Interviewer: What surface does this minibinder cover?

Designer: A largely helical face of a Bacteroidota lipoprotein, with a hydrophobic patch among many acidic side chains. All structures and binding outcomes here are computed, with nothing measured.

Interviewer: The target sequence is MNWKLLLLFVSLAAFVSCGGGPKGDAEKLCDCGKEIVKLLNDNAPKADIEAKSDECDKLYDEFKDKYKDDADKKKEFKDALDACSEELEKEFEAAEEKYDVANN

The 92-residue starting binder is DLVELIKEALGPEGFEEFRREFRRLLFRYMREEGKPVSMFSGRWFLREIFRELMLEFGIDPEAAKEILREFMRAMRQNEDDFDPEAMLEVLN

A model of the two together, with the target as the first chain:
């Protein structure tokens, strides 16, 4: 019986999910951006792409507001976001180019 | 840095003209959008503006992608929201 191990695993998953700090929040935001990239690559309707973009924008605003009065954490958030966004920008470029070809 | 990247492509006088045209297009598109843009919805919006500018100024497509990438990085590091003043400030 491994219920104690299962509870430990669930706790670790929740702990990772609730990273809560600037770096964890930046990762969640980059993951949101990857969902937009997936919609573009899947040639989803423009309305679905716009809705996901609005969702990610709200998340971005929430995290910015969370750190607006803590300069060190704000910088940590922006630096972490910039770091994970470098690859994401390349993914956006490719997905958007493909989407334009398919829909124009 | 973004400003130097554009100046290398266009020279100082070309950069000043680029900045003026960017301001013109930005205010036109913001008027048509009717609301402030943000990081993710604003990316598509800015992509259209930069595509038009890069074609107008004869900038190579690969360089245009790099310039947009640097613009987005600068906006993420900016403490202001995505509003016209913040976007224009990136080109100062």
């Amino acid at each position: 019986m491994n219920w104690k191990l299962l509870l430990l695993f669930v706790s670790l998953a929740a702990f990772v999910s609730c990273g809560g700090g600037p770096k964890g929040d930046a990762e969640k935001l980059c993951d949101c951006g990857k969902e937009i990239v997936k919609l573009l690559n899947d040639n989803a309707p423009k309305a679905d792409i716009e809705a996901k973009s609005d969702e990610c924008d709200k998340l971005y605003d929430e995290f910015k507001d969370k750190y607006k009065d803590d300069a060190d954490k704000k910088k940590e958030f922006k630096d972490a976001l910039d770091a994970c966004s470098e690859e994401l920008e390349k993914e956006f470029e490719a997905a958007e180019e493909k989407y334009d070809v398919a829909n124009n | 840095d973004l400003v130097e990247l554009i100046k290398e492509a266009l020279g100082p006088e070309g950069f000043e003209e680029f900045r003026r045209e960017f301001r013109r297009l930005l205010f036109r598109y913001m008027r048509e959008e009717g609301k402030p843009v943000s990081m993710f919805s604003g990316r598509w919006f800015l992509r259209e503006i930069f595509r038009e500018l890069m074609l107008e100024f004869g900038i190579d497509p690969e360089a245009a992608k790099e310039i947009l990438r640097e613009f987005m990085r600068a906006m993420r590091q900016n403490e202001d929201d995505f509003d016209p003043e913040a976007m224009l400030e990136v080109l100062n």

What does S to Q at binder position 38 do?

Designer: Predicted binding is reduced. This loop serine rests against the target's D57. With glutamine, no reliable pose emerges, perhaps because the longer side chain lacks room.

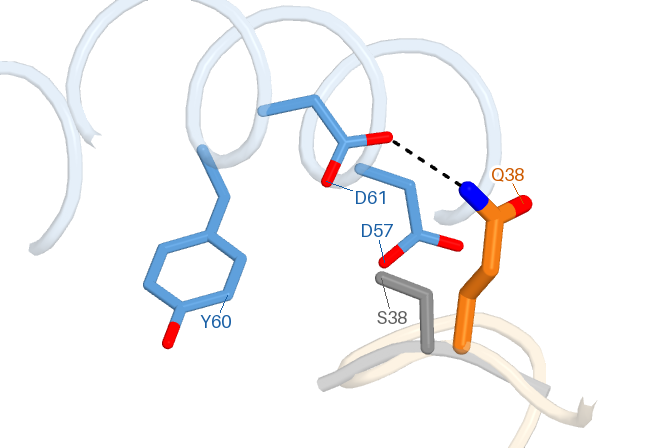
S to Q at position 38, with the old side chain gray, the new one orange and target D57, Y60 and D61 blue. Here and below, any dashes link polar atoms that lie close in one sampled model; the text follows the consensus of the predictions, so the two can differ.

Interviewer: And R to L at position 69?

Designer: Computed binding goes down. The arginine, in helix 4, forms a salt bridge with target E93. Leucine cannot pair with that charge, and the variant's placement becomes uncertain.

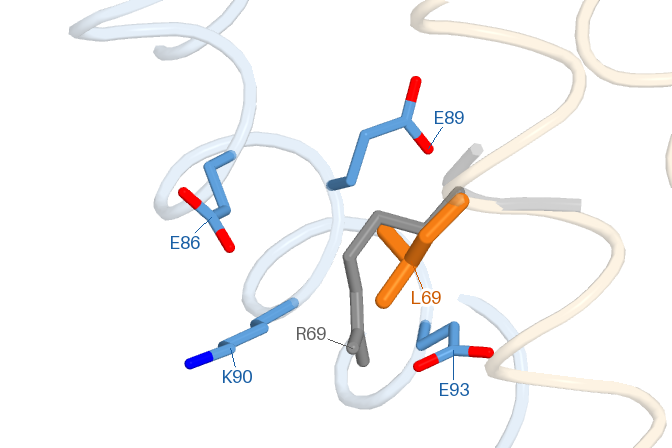
R to L at position 69, with target E86, E89, K90 and E93.

Interviewer: What about D to L at position 81?

Designer: It comes out behind in the prediction. The loop aspartate pairs with target K64, whereas leucine finds no lasting partner, suggesting that the charge matters.

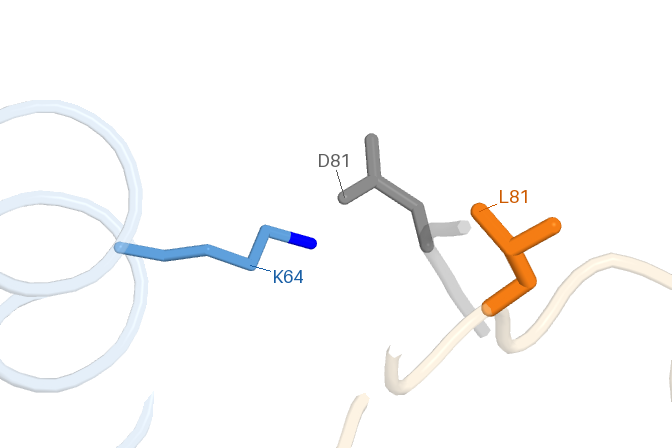
D to L at position 81, beside target K64.

Interviewer: How does E to K at position 33 fare?

Designer: It is predicted to boost binding and becomes the incumbent, the design to build on and beat. Glutamate at this helix 2 position has no steady contact, but lysine bridges to target D54, plausibly suiting the acidic surface. Binder S38 also gains a hydrogen bond to target D61, while binder R76 loses its bridge to target E89.

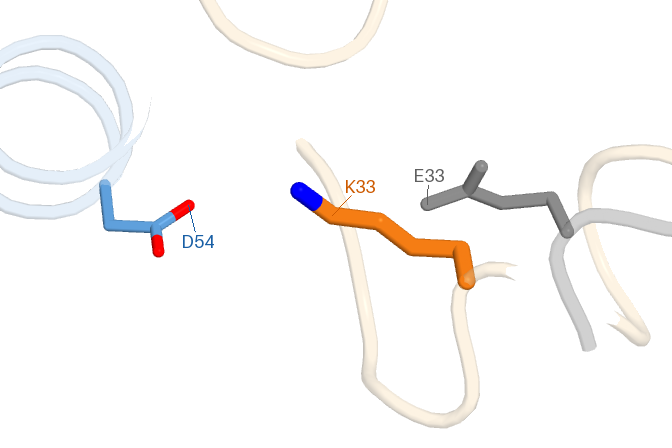
E to K at position 33, beside target D54.

Interviewer: What follows from S to I at position 41?

Designer: Predicted binding is much weaker. This helix 3 serine hydrogen-bonds to target D57 through both backbone and side chain. Isoleucine instead lies against target L29, C56, D57 and Y60, its backbone bonding to S53. The pose shifts, and the added packing apparently cannot replace the bonds to D57.

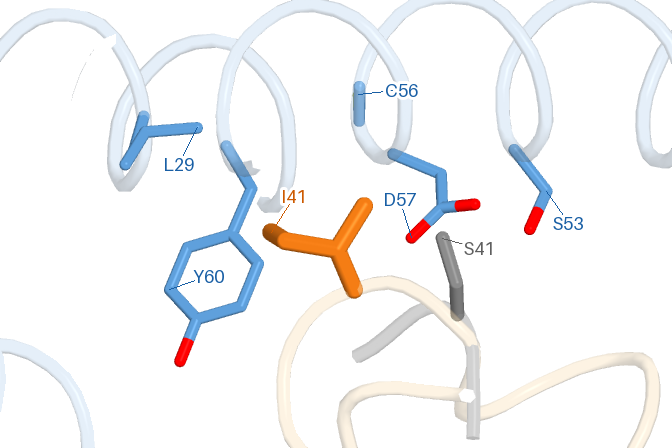
S to I at position 41, the old binder overlaid on the new pose, with target L29, S53, C56, D57 and Y60.

Interviewer: And K to V at position 33?

Designer: That is predicted to diminish binding. Short, neutral valine gives up the bridge to target D54 and makes no steady contact in return.

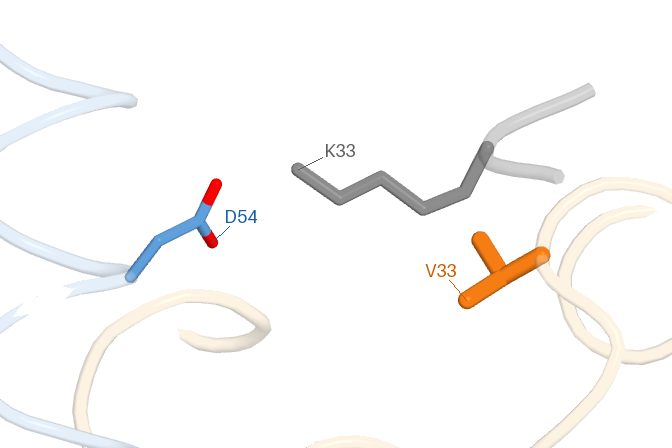
K to V at position 33, beside target D54.

Interviewer: What about R to N at position 43?

Designer: Computed binding goes down sharply. From helix 3, arginine bridges target E89 and E96 while leaning on F92. Asparagine yields no dependable pose, probably because it lacks both reach and charge.

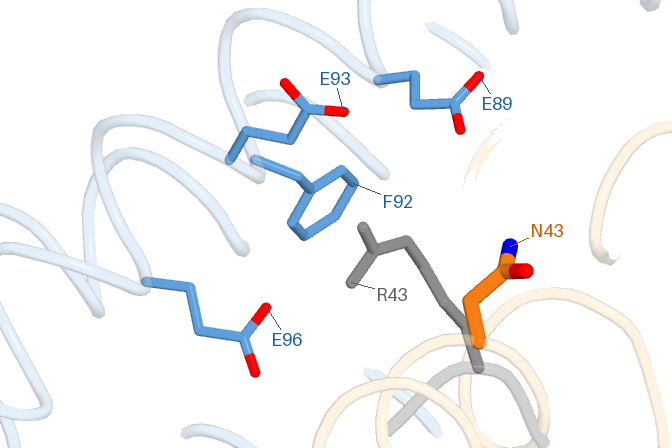
R to N at position 43, with target E89, F92, E93 and E96.

Interviewer: How about S to Y at position 41?

Designer: Predicted binding is weaker. Tyrosine hydrogen-bonds to the backbone of target L29 and touches G33, C56 and D57, but the pose moves. As with isoleucine, losing serine's bonds to D57 is a likely cost.

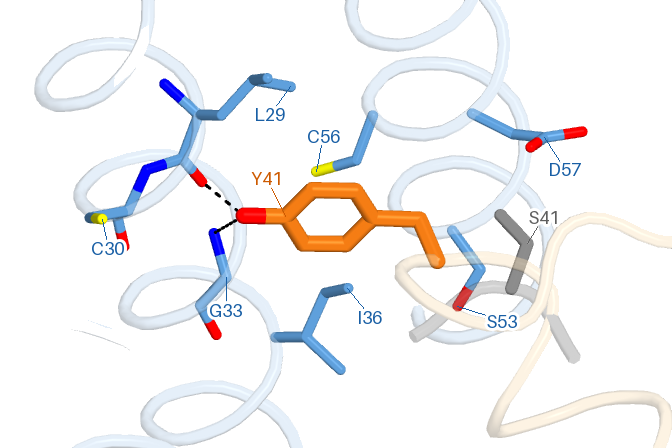
S to Y at position 41, the old binder overlaid on the new pose, with target L29, G33, C56 and D57.

Interviewer: What does E to H at position 79 do?

Designer: Predicted binding is reduced. In the incumbent, this loop glutamate pairs with target K74 and K78. Histidine holds neither, consistent with those lysines preferring an acidic partner.

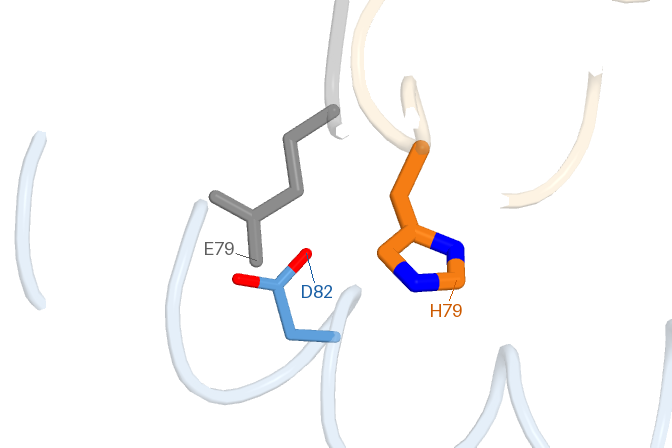
E to H at position 79, the old binder overlaid on the new pose, with target D82.

Interviewer: And R to K at position 69?

Designer: The variant comes out behind in the prediction. Lysine keeps the bridge to target E93 but loses arginine's packing against E89, so charge alone seems insufficient.

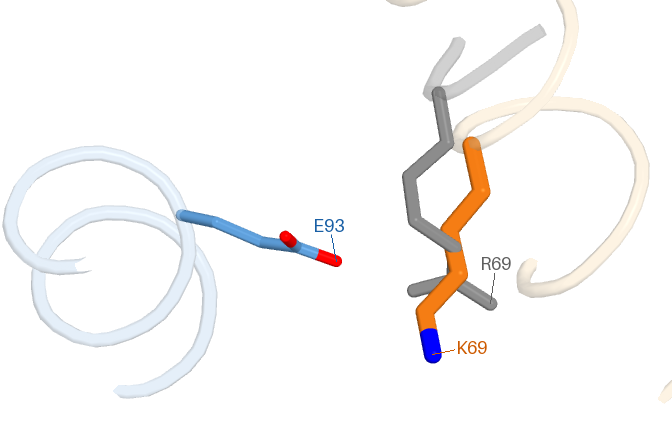
R to K at position 69, the old binder overlaid on the new pose, with target E93.

Interviewer: What about K to H at position 33?

Designer: Computed binding goes down. Histidine, mostly neutral, loses the bridge to target D54. Alongside glutamate and valine, this suggests the position needs a long, positive side chain.

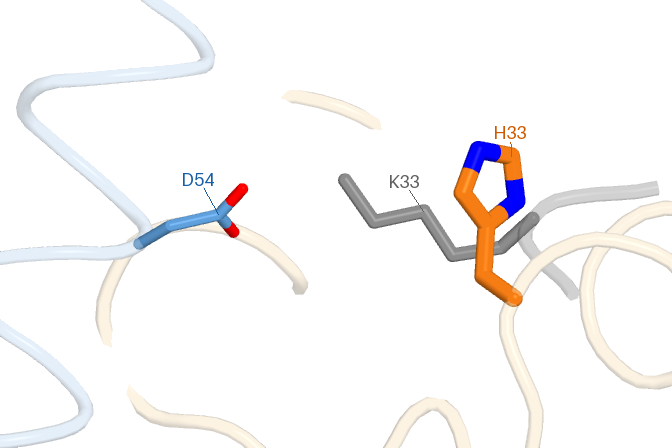
K to H at position 33, beside target D54.

Interviewer: How does K to H at position 65 fare?

Designer: It is predicted to diminish binding. The helix 4 lysine lies against target E93 and bridges to E97. Histidine touches target D100 instead, apparently a poor trade for a charge pair.

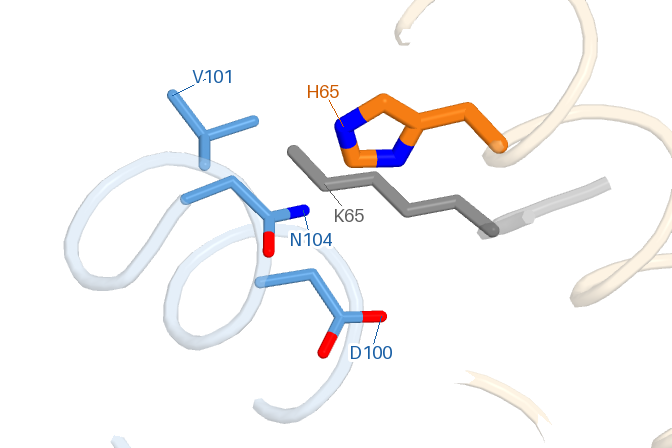
K to H at position 65, the old binder overlaid on the new pose, with target D100, V101 and N104.

Interviewer: And F to E at position 40?

Designer: Predicted binding is greatly reduced. The helix 3 phenylalanine nestles among target L29, G33, I36, S53 and C56, its backbone bonding to D57. Glutamate leaves the pose unresolved, probably because burying a charge in that largely nonpolar patch is costly.

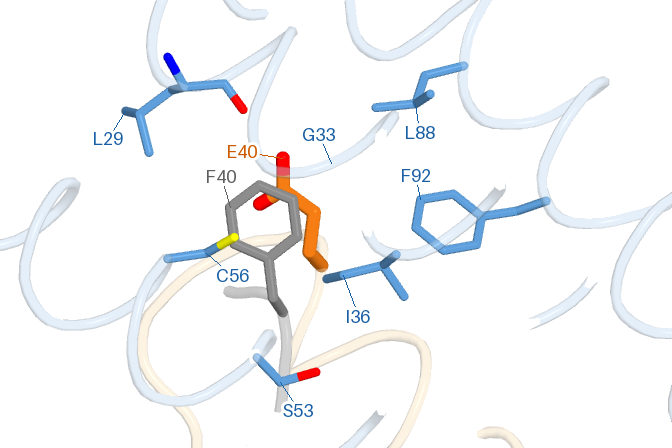
F to E at position 40, with target L29, G33, I36, S53, C56, L88 and F92.

Interviewer: What about R to K at position 47?

Designer: Computed binding goes up, making this the incumbent. The helix 3 arginine bridges target E96 and D100; lysine still touches E96 but bridges only D100. Contacts are lost elsewhere too, so they do not explain the gain.

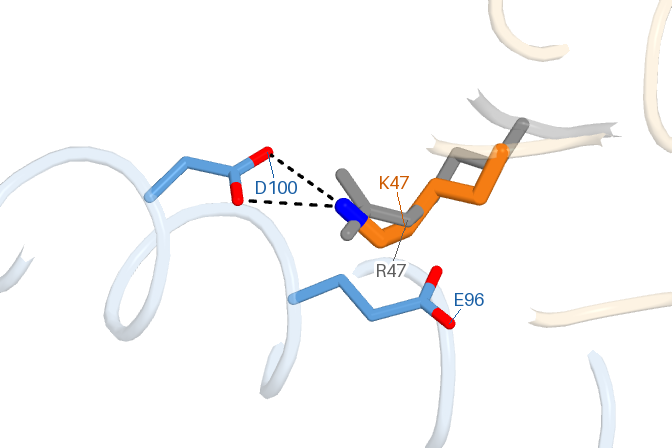
R to K at position 47, with target E96 and D100.

Interviewer: What does M to R at position 54 do?

Designer: Predicted binding is improved, and the substitution is kept. Neither residue at this helix 3 position steadily touches the target. Extra positive charge may complement the acidic surface from a distance, but no contact accounts for the result.

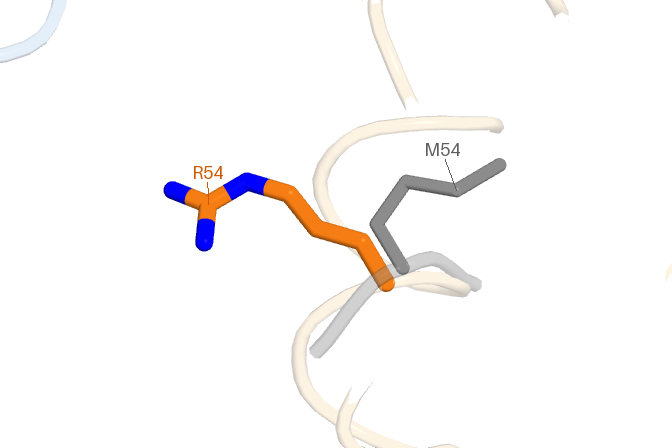
M to R at position 54, with no target residue near enough to draw.

Interviewer: And W to Y at position 44?

Designer: Predicted binding is essentially unchanged, so the incumbent stays. Its helix 3 tryptophan lies against target K46, I49 and E50, hydrogen-bonding to E50. Tyrosine only grazes K46. Gains elsewhere, such as binder F40 meeting target F92, may compensate.

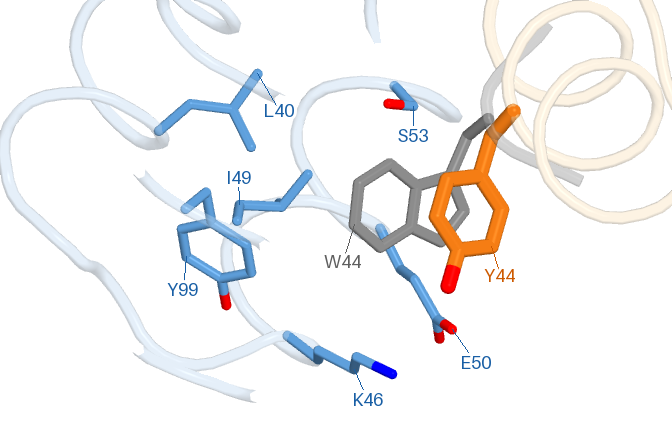
W to Y at position 44, with target L40, K46, I49, E50, S53 and Y99.

Interviewer: How about M to P at position 39?

Designer: It comes out ahead in the prediction and becomes the incumbent. Proline keeps methionine's packing against target Y60 and L81 but, lacking an amide hydrogen, loses the backbone bond to D57. Binder V37 now meets target D57 and Y60, and binder K33 switches from target D54 to E50. Proline's rigidity may steady the start of helix 3.

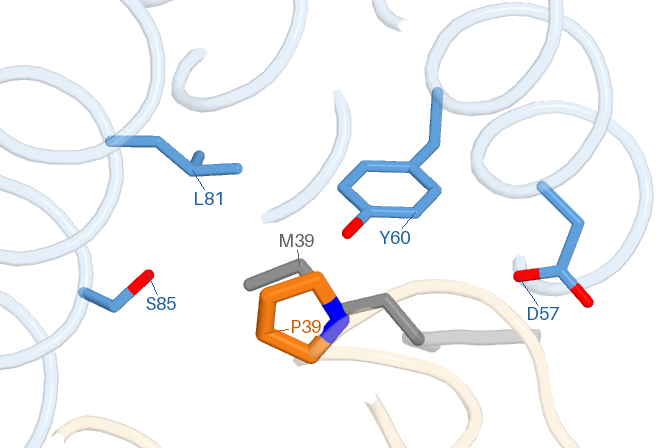
M to P at position 39, with target D57, Y60, L81 and S85.

Interviewer: On this incumbent, what does S to I at position 41 do?

Designer: Predicted binding is far weaker. Isoleucine touches target E50 and S53 and bonds to D57 through its backbone, but serine's side-chain bond is gone. That loss recurs in every variant here, pointing to the small hydroxyl group as important.

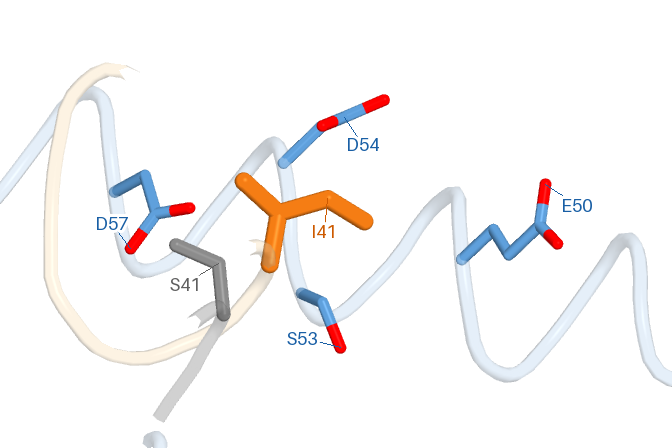
S to I at position 41, with target E50, S53, D54 and D57.

Interviewer: Which design is best overall?

Designer: The one carrying E to K at position 33, M to P at position 39, R to K at position 47 and M to R at position 54. Its predicted binding is much stronger than the starting binder's, and its interface is modelled with confidence.

Its sequence is DLVELIKEALGPEGFEEFRREFRRLLFRYMREKGKPVSPFSGRWFLKEIFRELRLEFGIDPEAAKEILREFMRAMRQNEDDFDPEAMLEVLN

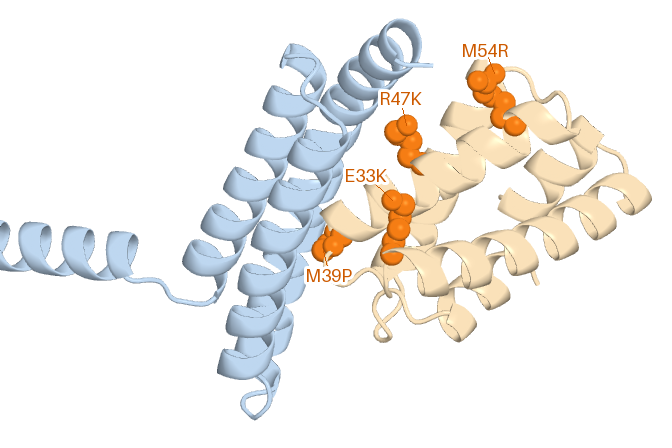
The final complex, with the target pale blue, the binder pale orange and side chains that differ from the start as orange spheres.

Interviewer: What does this target want from a binder?

Designer: At the center, the predictions favor an aromatic F40 in the target's hydrophobic patch, small polar S38 and S41 at target D57, a rigid P39, and a long, positive R43 spanning target E89 and E96. Binder position 44 tolerates tryptophan or tyrosine.

Around that core, they favor matched charges: binder K33, K47, K65 and R69 facing the target's acids, and acidic binder E79 and D81 toward its lysines. Shape seems to count too, since lysine is preferred at 47 and arginine at 69. Arginine is also favored at 54, without a steady contact. Above all, the predictions argue against an acid at 40, bulk at 41 or a short, neutral side chain at 43.